Designing a nanobody against a Floricoccus transcobalamin-like protein

The target is a transcobalamin-like C-terminal domain-containing protein from Floricoccus, or possibly one domain of it: MKKKITLTLSLFLVISLVACSNKKSEPDKHKEETGKVNLTVKFDEKNTKEFKDIPINADSTVITVLREKVQVEESKGFITAIDGVKQDESANKFWLYKLNGEMANKGAGEQELKDGDKIYFELGSM

The starting binder is a 113-residue nanobody: DVQLVESGGGLVQPGGSLRLSCAASESISNFLAIAWYRQGPGEQRELVAVIFYNGYTNYADSVKGRFTISRDNAKNMVYLLMSNLRPEDTAVYYCNRGGEEPWGQGTQVTVSS

Computed backbone of the complex, before any changes:
């Protein structure tokens, strides 16, 4: 019985999985990097995600950076959930952001970015 | 620096209606939000209604179903339509971008028989 010599060959097929690196998304090669920004998303007092040195270009906005790092649900440009954490309208809690320590004046899709910007999202009250 | 000017207040009887106006000195189309607040005698200022740049709205429980916030980007105006007014709605009403200084002079609403 040529038993199982073939299974060792199957094992080699599995070994070739090593080459299936995560086909990492390449940066948009048509756009020159203009700087790097930091993003913080605070979900509650114990759960915060931080992303440092995110490359940006001339077309980058707060929303484009946010979408690169977390899952964003939106309704006509208004963020309703981040990574499955939904706003709570009845508690007057919405996904708001600060830019460089100051409350944002623009929607996330309208706010352009520059090198060194610090973006901080949290559920906040109006 | 954006200026917001309130108008349209006045004296009305219980059950009456008023429309308040908030005129902006600049285009409001990209403002994150504009909100109406009110402050009764001896009280702290409280949120009444908010409208976000995409038309999304939220209301204080005390005014739901009676008040409607709206915006007209072409005229740089935000409105508060107040219906079925009650004496406890008596206050100075302010519009503001996020509850921060500076505040306008506000517009007085008085509900009294």
């Amino acid at each position: 019985m040529k038993k199982k010599i073939t299974l060792t060959l199957s094992l080699f097929l599995v070994i070739s999985l090593v080459a299936c690196s995560n086909k990492k998304s390449e940066p948009d090669k048509h756009k020159e990097e203009t700087g790097k920004v930091n993003l913080t998303v605070k979900f509650d007092e114990k759960n915060t995600k931080e992303f440092k040195d995110i490359p940006i270009n001339a077309d980058s906005t707060v929303i484009t950076v946010l979408r690169e790092k977390v899952q964003v649900e939106e309704s006509k440009g208004f963020i309703t959930a981040i990574d499955g954490v939904k706003q709570d309208e009845s508690a007057n809690k919405f996904w708001l952001y600060k830019l460089n320590g100051e409350m944002a004046n623009k929607g996330a899709g309208e706010q352009e970015l520059k090198d060194g910007d610090k973006i901080y999202f949290e559920l906040g009250s109006m | 620096d954006v200026q917001l000017v309130e108008s349209g207040g006045g004296l009305v009887q219980p059950g009456g209606s008023l429309r308040l106006s908030c005129a902006a000195s600049e285009s409001i189309s990209n403002f994150l939000a504009i909100a109406w607040y009110r402050q009764g005698p001896g009280e702290q200022r409280e949120l009444v209604a908010v409208i976000f740049y995409n038309g999304y709205t939220n209301y204080a429980d005390s005014v739901k179903g009676r008040f409607t916030i709206s915006r007209d980007n072409a005229k740089n105006m935000v409105y508060l339509l107040m219906s079925n007014l009650r004496p406890e709605d008596t206050a100075v009403y302010y519009c503001n971008r996020g509850g921060e200084e500076p505040w306008g002079q506000g517009t007085q609403v008085t509900v009294s028989s």

The site combines target strand residues, including Phe78, Phe94 and Leu96, with Glu89 in a helix, the loop from Met103 to Glu110, and the terminal Met126. Numbering runs sequentially along each chain rather than by an antibody scheme. Every structure and binding outcome here is computed, not measured.

What does F52Y/N58T do, given that binder Phe52 touches target Phe78, Phe94 and Met126, while binder Asn58 meets Phe94 and hydrogen-bonds to the Glu89 backbone? The mutant ranks far worse than the start. It has no reliable modelled placement, and the effects of the two substitutions cannot be separated.

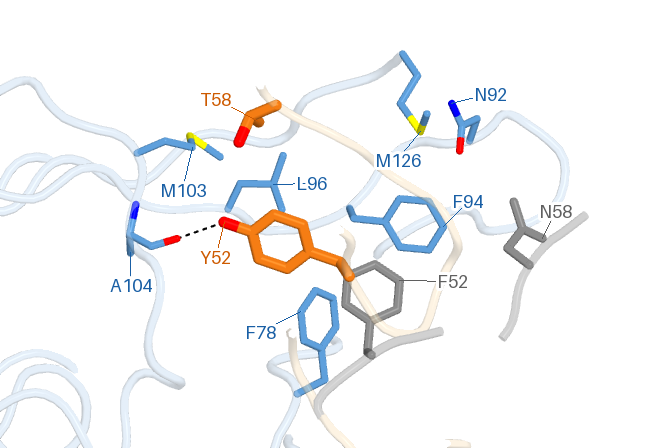
F52Y/N58T, with old side chains gray, new ones orange, and target residues, including Phe78, Phe94 and Met126, blue. In every panel, a dashed line is a polar contact in that particular model; the text follows the consensus of the predictions, so the two can differ.

How about I34V/Y53W, where binder Ile34 has no steady contact and Tyr53 touches target Gly107 and hydrogen-bonds to the Gly77 backbone? Predicted affinity rises, making this mutant the current lead. Trp53 stays against Gly107 without the hydrogen bond, Val34 gains no partner, and binder Leu32 leaves target Lys106. These contacts do not explain the gain.

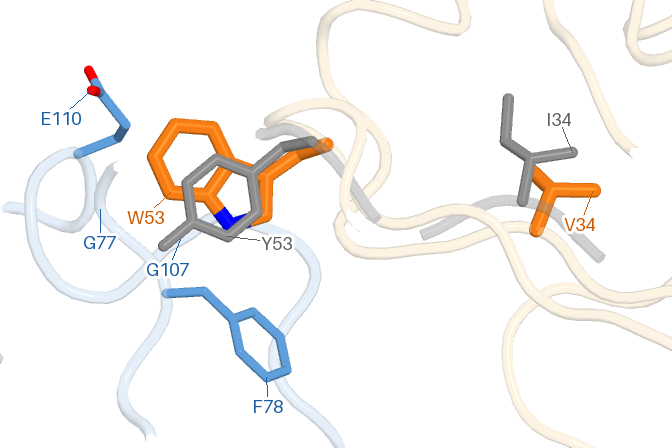
I34V/Y53W with target Gly77, Phe78, Gly107 and Glu110.

Binder Leu32 now touches target Ala104 and Asn105, Asn54 bonds to the target's Lys76 backbone, and Gly98 grazes target Met126. What follows from L32Q/N54L/G98W? The mutant is predicted to bind far more tightly and becomes the current lead.

Gln32 retains a backbone hydrogen bond with target Asn105, lies against Leu96 and Tyr97, and bonds to the Tyr97 and Ala104 backbones. Leu54 meets target Gly77, Trp98 covers target Met103 and Ala104, and binder Asn30 and Trp53 gain contacts along target Gly107 to Glu110. New hydrogen bonds and buried nonpolar surface may both contribute.

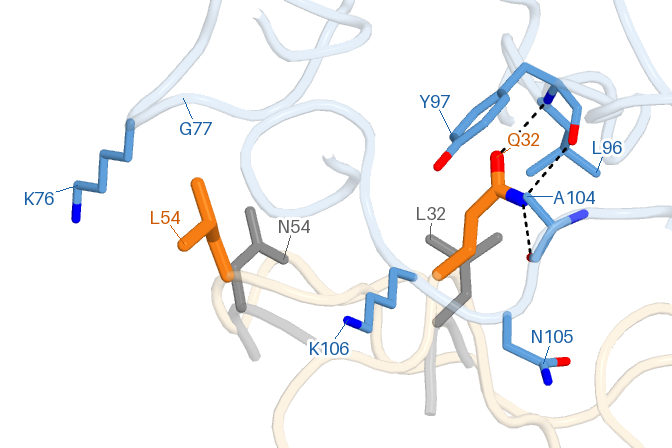
L32Q/N54L with target Lys76, Gly77, Leu96, Tyr97, Ala104 and Asn105.

What happens with A35F/F52S, when binder Ala35 only brushes target Met126 and Phe52 sits among target Phe78, Phe94 and Met126? Predicted binding is greatly reduced, and no convincing complex emerges. Serine may leave the hydrophobic patch uncovered, or the added bulk at 35 may not fit.

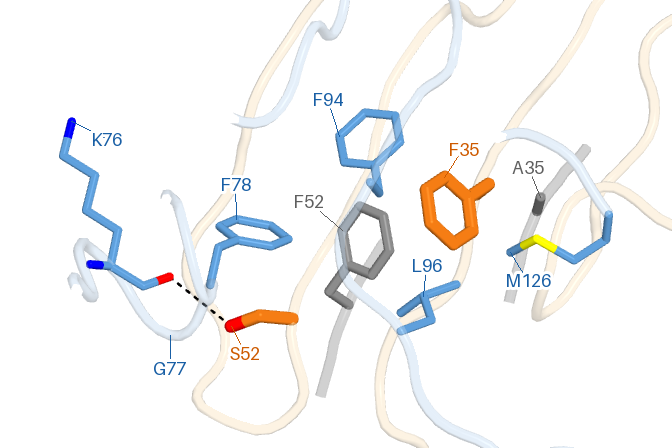
A35F/F52S with target Phe78, Phe94 and Met126.

Binder Leu54 rests on target Gly77, while Tyr56 touches target Ser75 and Phe78 and hydrogen-bonds to Gln87 and Glu89. How does changing both along with Phe52, in F52Y/L54Y/Y56T, turn out? It ranks far worse than the current lead. Its position is uncertain, though threonine is probably too short to reach the tyrosine's partners.

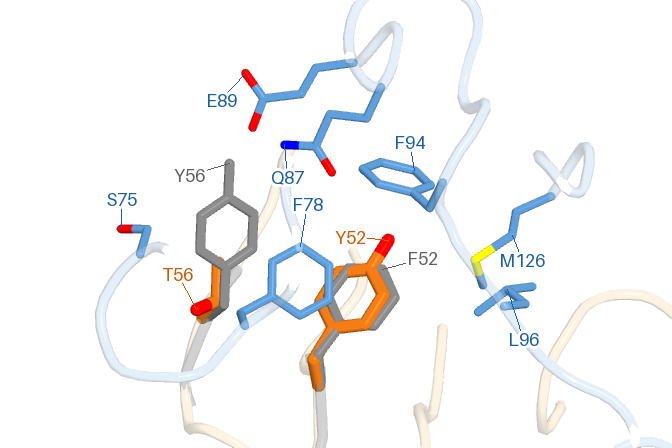
F52Y/Y56T laid onto the earlier design's pose, with target Phe78, Gln87, Glu89 and Phe94.

Binder Gly99 has no lasting target contact, so what does G99R do? Predicted affinity falls sharply. Arg99 touches target Met126 and bonds to its backbone, and binder Trp98 also reaches that residue. Meanwhile binder Phe52 loses Met126 and Tyr56 loses target Ser75, suggesting that the new contacts displace more useful ones.

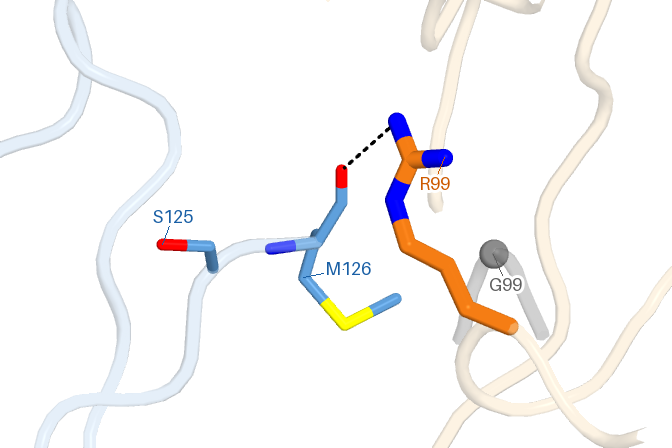
G99R with target Ser125 and Met126.

What comes of A33I/Y56F, where binder Ala33 skims target Met126 and Tyr56 bonds to target Gln87 and Glu89? The mutant is predicted to bind far more weakly, with no dependable binding geometry. Losing the tyrosine hydroxyl is a plausible cause, but so is crowding from isoleucine.

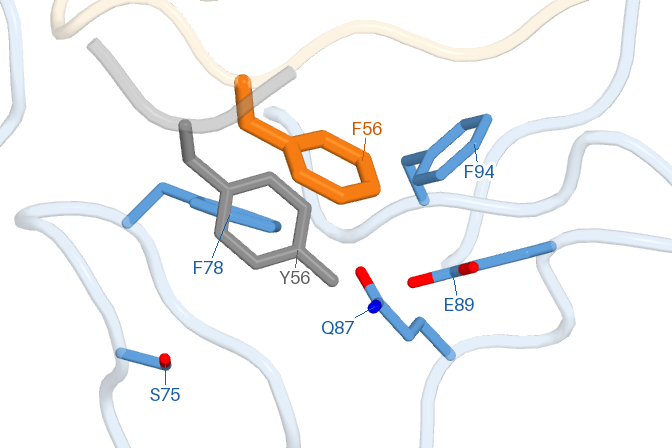
Y56F with target Ser75, Phe78, Gln87 and Glu89.

How does G55D fare, at a binder glycine with no stable target partner? It ranks better and is carried forward in the current lead. Asp55 makes no steady contact either, so the interface offers no direct explanation. An effect on CDR2 shape or overall charge is possible.

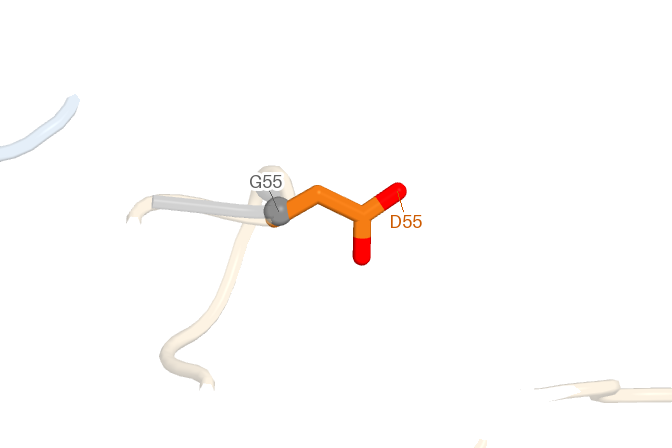
G55D, with no target residue close enough to be drawn.

What if Y56W replaces the binder tyrosine that spans target Ser75, Phe78, Gln87 and Glu89? Predicted binding is reduced. Trp56 lies against target Phe78, Glu89 and Phe94 but lacks the tyrosine's hydrogen bonds. A larger aromatic surface apparently does not make up for them.

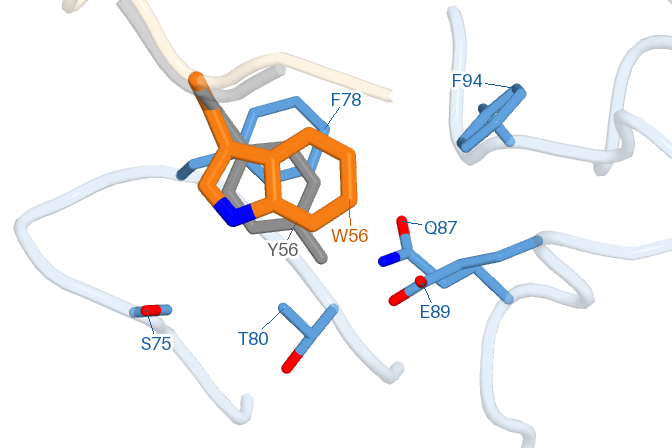
Y56W with target Phe78, Gln87, Glu89 and Phe94.

Binder Gln32 touches target Leu96 and Tyr97 and bonds to the nearby target backbone. What does the reversion Q32L do? Predicted affinity falls. Leu32 keeps the backbone bond with target Asn105 and meets Lys106, but loses Leu96, Tyr97 and Ala104. Gains elsewhere, including a bond from binder Arg97 to the Asn105 backbone, do not compensate. This isolates a benefit from glutamine, probably because its amide pairs with backbone groups as leucine's side chain cannot.

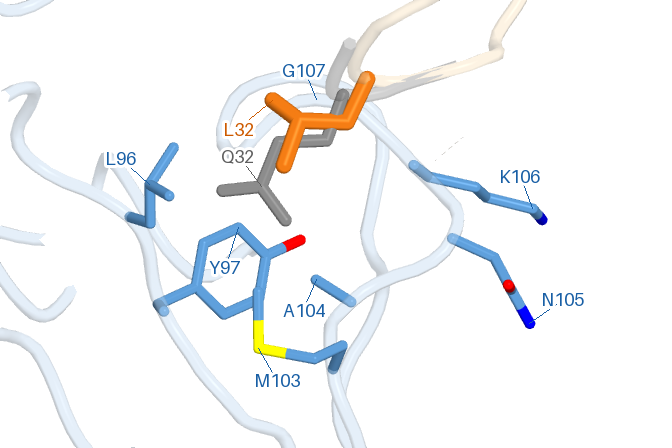
Q32L with target Leu96, Tyr97, Ala104, Asn105 and Lys106.

Where does Y56A rank, given binder Tyr56's contacts with target Ser75, Phe78, Gln87 and Glu89? Far worse than the current lead. Ala56 retains only Phe78. Binder Trp53 and Leu54 gain contacts at target Gly77 and Lys76, but binder Phe52 loses target Met126 and binder Asn58 loses its Glu89 bond. The tyrosine seems to help position its neighbours.

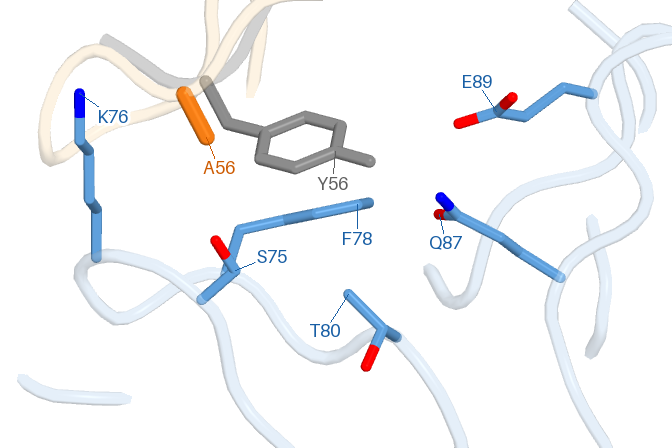
Y56A with target Ser75, Phe78, Gln87 and Glu89.

What about F52D/Y56L, which changes the binder rings that both touch target Phe78? Predicted affinity drops steeply, and the binder cannot be placed with confidence. Burying aspartate in a hydrophobic patch is likely costly, and leucine has no hydroxyl to offer.

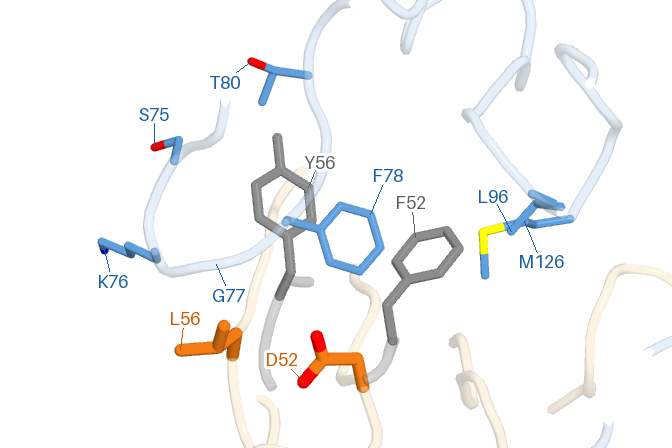
F52D/Y56L with target Ser75, Phe78, Leu96 and Met126.

Binder Phe52 and Asn58 both touch target Phe94, and Asn58 also bonds to the target's Glu89 backbone. What is the effect of F52G/N58D? Predicted binding is much reduced, with no trustworthy arrangement to inspect. Glycine probably leaves a cavity, while aspartate may repel Glu89.

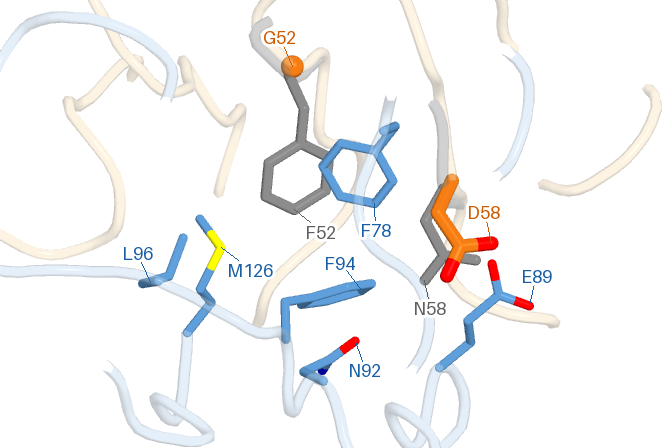
F52G/N58D laid onto the earlier design's pose, with target Phe78, Glu89, Phe94 and Met126.

How does N30S/N58I/W98A compare, when binder Asn30 engages target Gly107 and Glu110, Asn58 target Glu89 and Phe94, and Trp98 target Met103? It ranks far worse. Ser30 preserves the old contacts, Ile58 keeps its neighbours without the hydrogen bond, and Ala98 merely grazes target Met126, leaving Met103 to binder Glu100. The substitutions at 58 and 98 are the likelier causes, though neither is isolated.

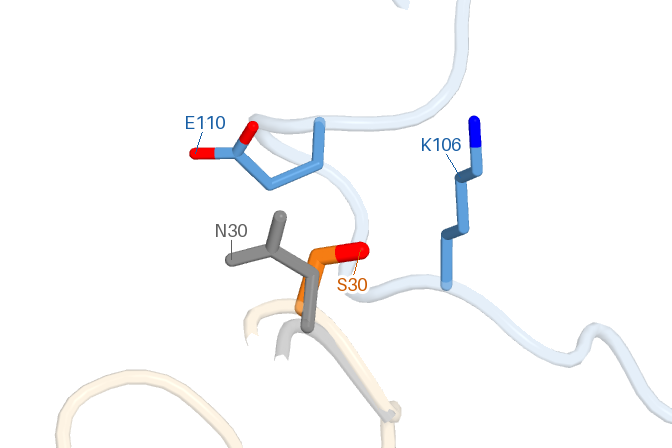
N30S with target Lys106 and Glu110.

What does Q32V/F52I/W98F do to the binder, whose old residues meet target Tyr97, the Phe78 patch and Met103, respectively? The mutant is predicted to bind far more weakly. Its contacts are unresolved, but valine lacks glutamine's amide, and the smaller side chains at 52 and 98 may cover less surface.

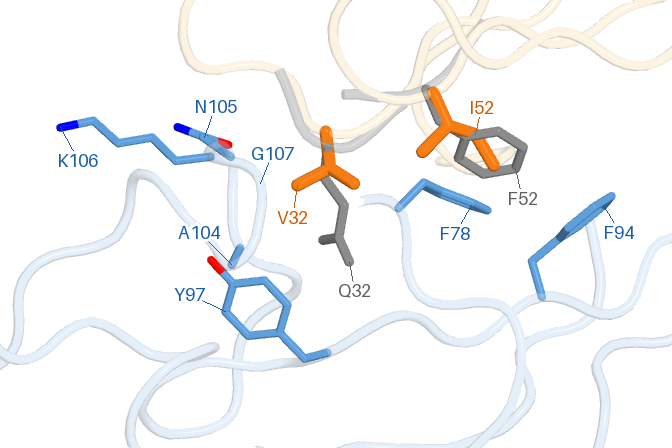
Q32V/F52I laid onto the earlier design's pose, with target Phe78, Phe94, Tyr97 and Ala104.

How does Y56L fare alone, replacing the binder tyrosine beside target Phe78, Gln87 and Glu89? Predicted affinity falls a long way. Leu56 touches only Phe78, while binder Phe52 and Trp53 lose target Met126 and Gly109, respectively. Hydrophobicity alone appears insufficient here.

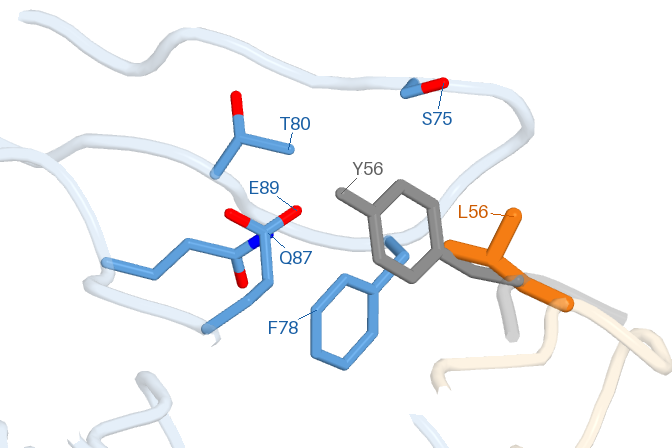
Y56L with target Ser75, Phe78, Gln87 and Glu89.

The best design carries L32Q/I34V/Y53W/N54L/G55D/G98W, ranks far better than the start, and has a confidently predicted interface: DVQLVESGGGLVQPGGSLRLSCAASESISNFQAVAWYRQGPGEQRELVAVIFWLDYTNYADSVKGRFTISRDNAKNMVYLLMSNLRPEDTAVYYCNRWGEEPWGQGTQVTVSS

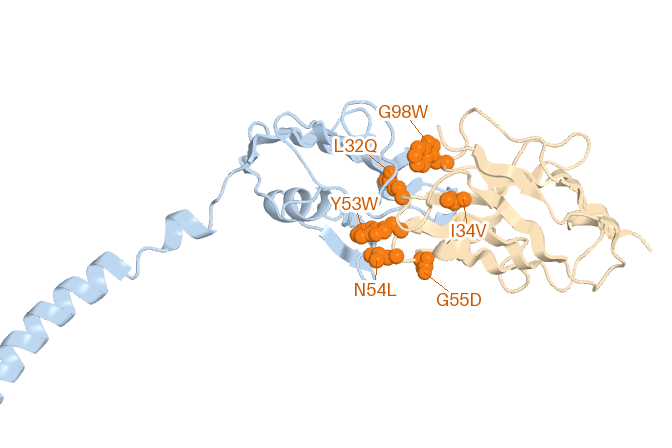
The final complex, with the target pale blue, the binder pale orange, and side chains that differ from the start as orange spheres.

What, then, does this target want from a binder? The predictions most clearly favor glutamine at binder position 32, bonding to the target's Tyr97 and Ala104 backbones, and tyrosine at 56, combining a ring against target Phe78 with hydrogen bonds to Gln87 and Glu89. Aspartate at 55 is also favored over glycine, for reasons the contacts leave open.

From combined substitutions, the predictions more tentatively favor binder Phe52 in the target's hydrophobic patch of Phe78, Phe94 and Met126, Asn58 at the target's Glu89 backbone, and broad tryptophan rings at 53 and 98 along the target loop from Met103 to Glu110. They argue against arginine at 99, against trading the hydrogen-bonding side chains at 32 and 56 for nonpolar ones, and against replacing Phe52, although that residue is never changed alone.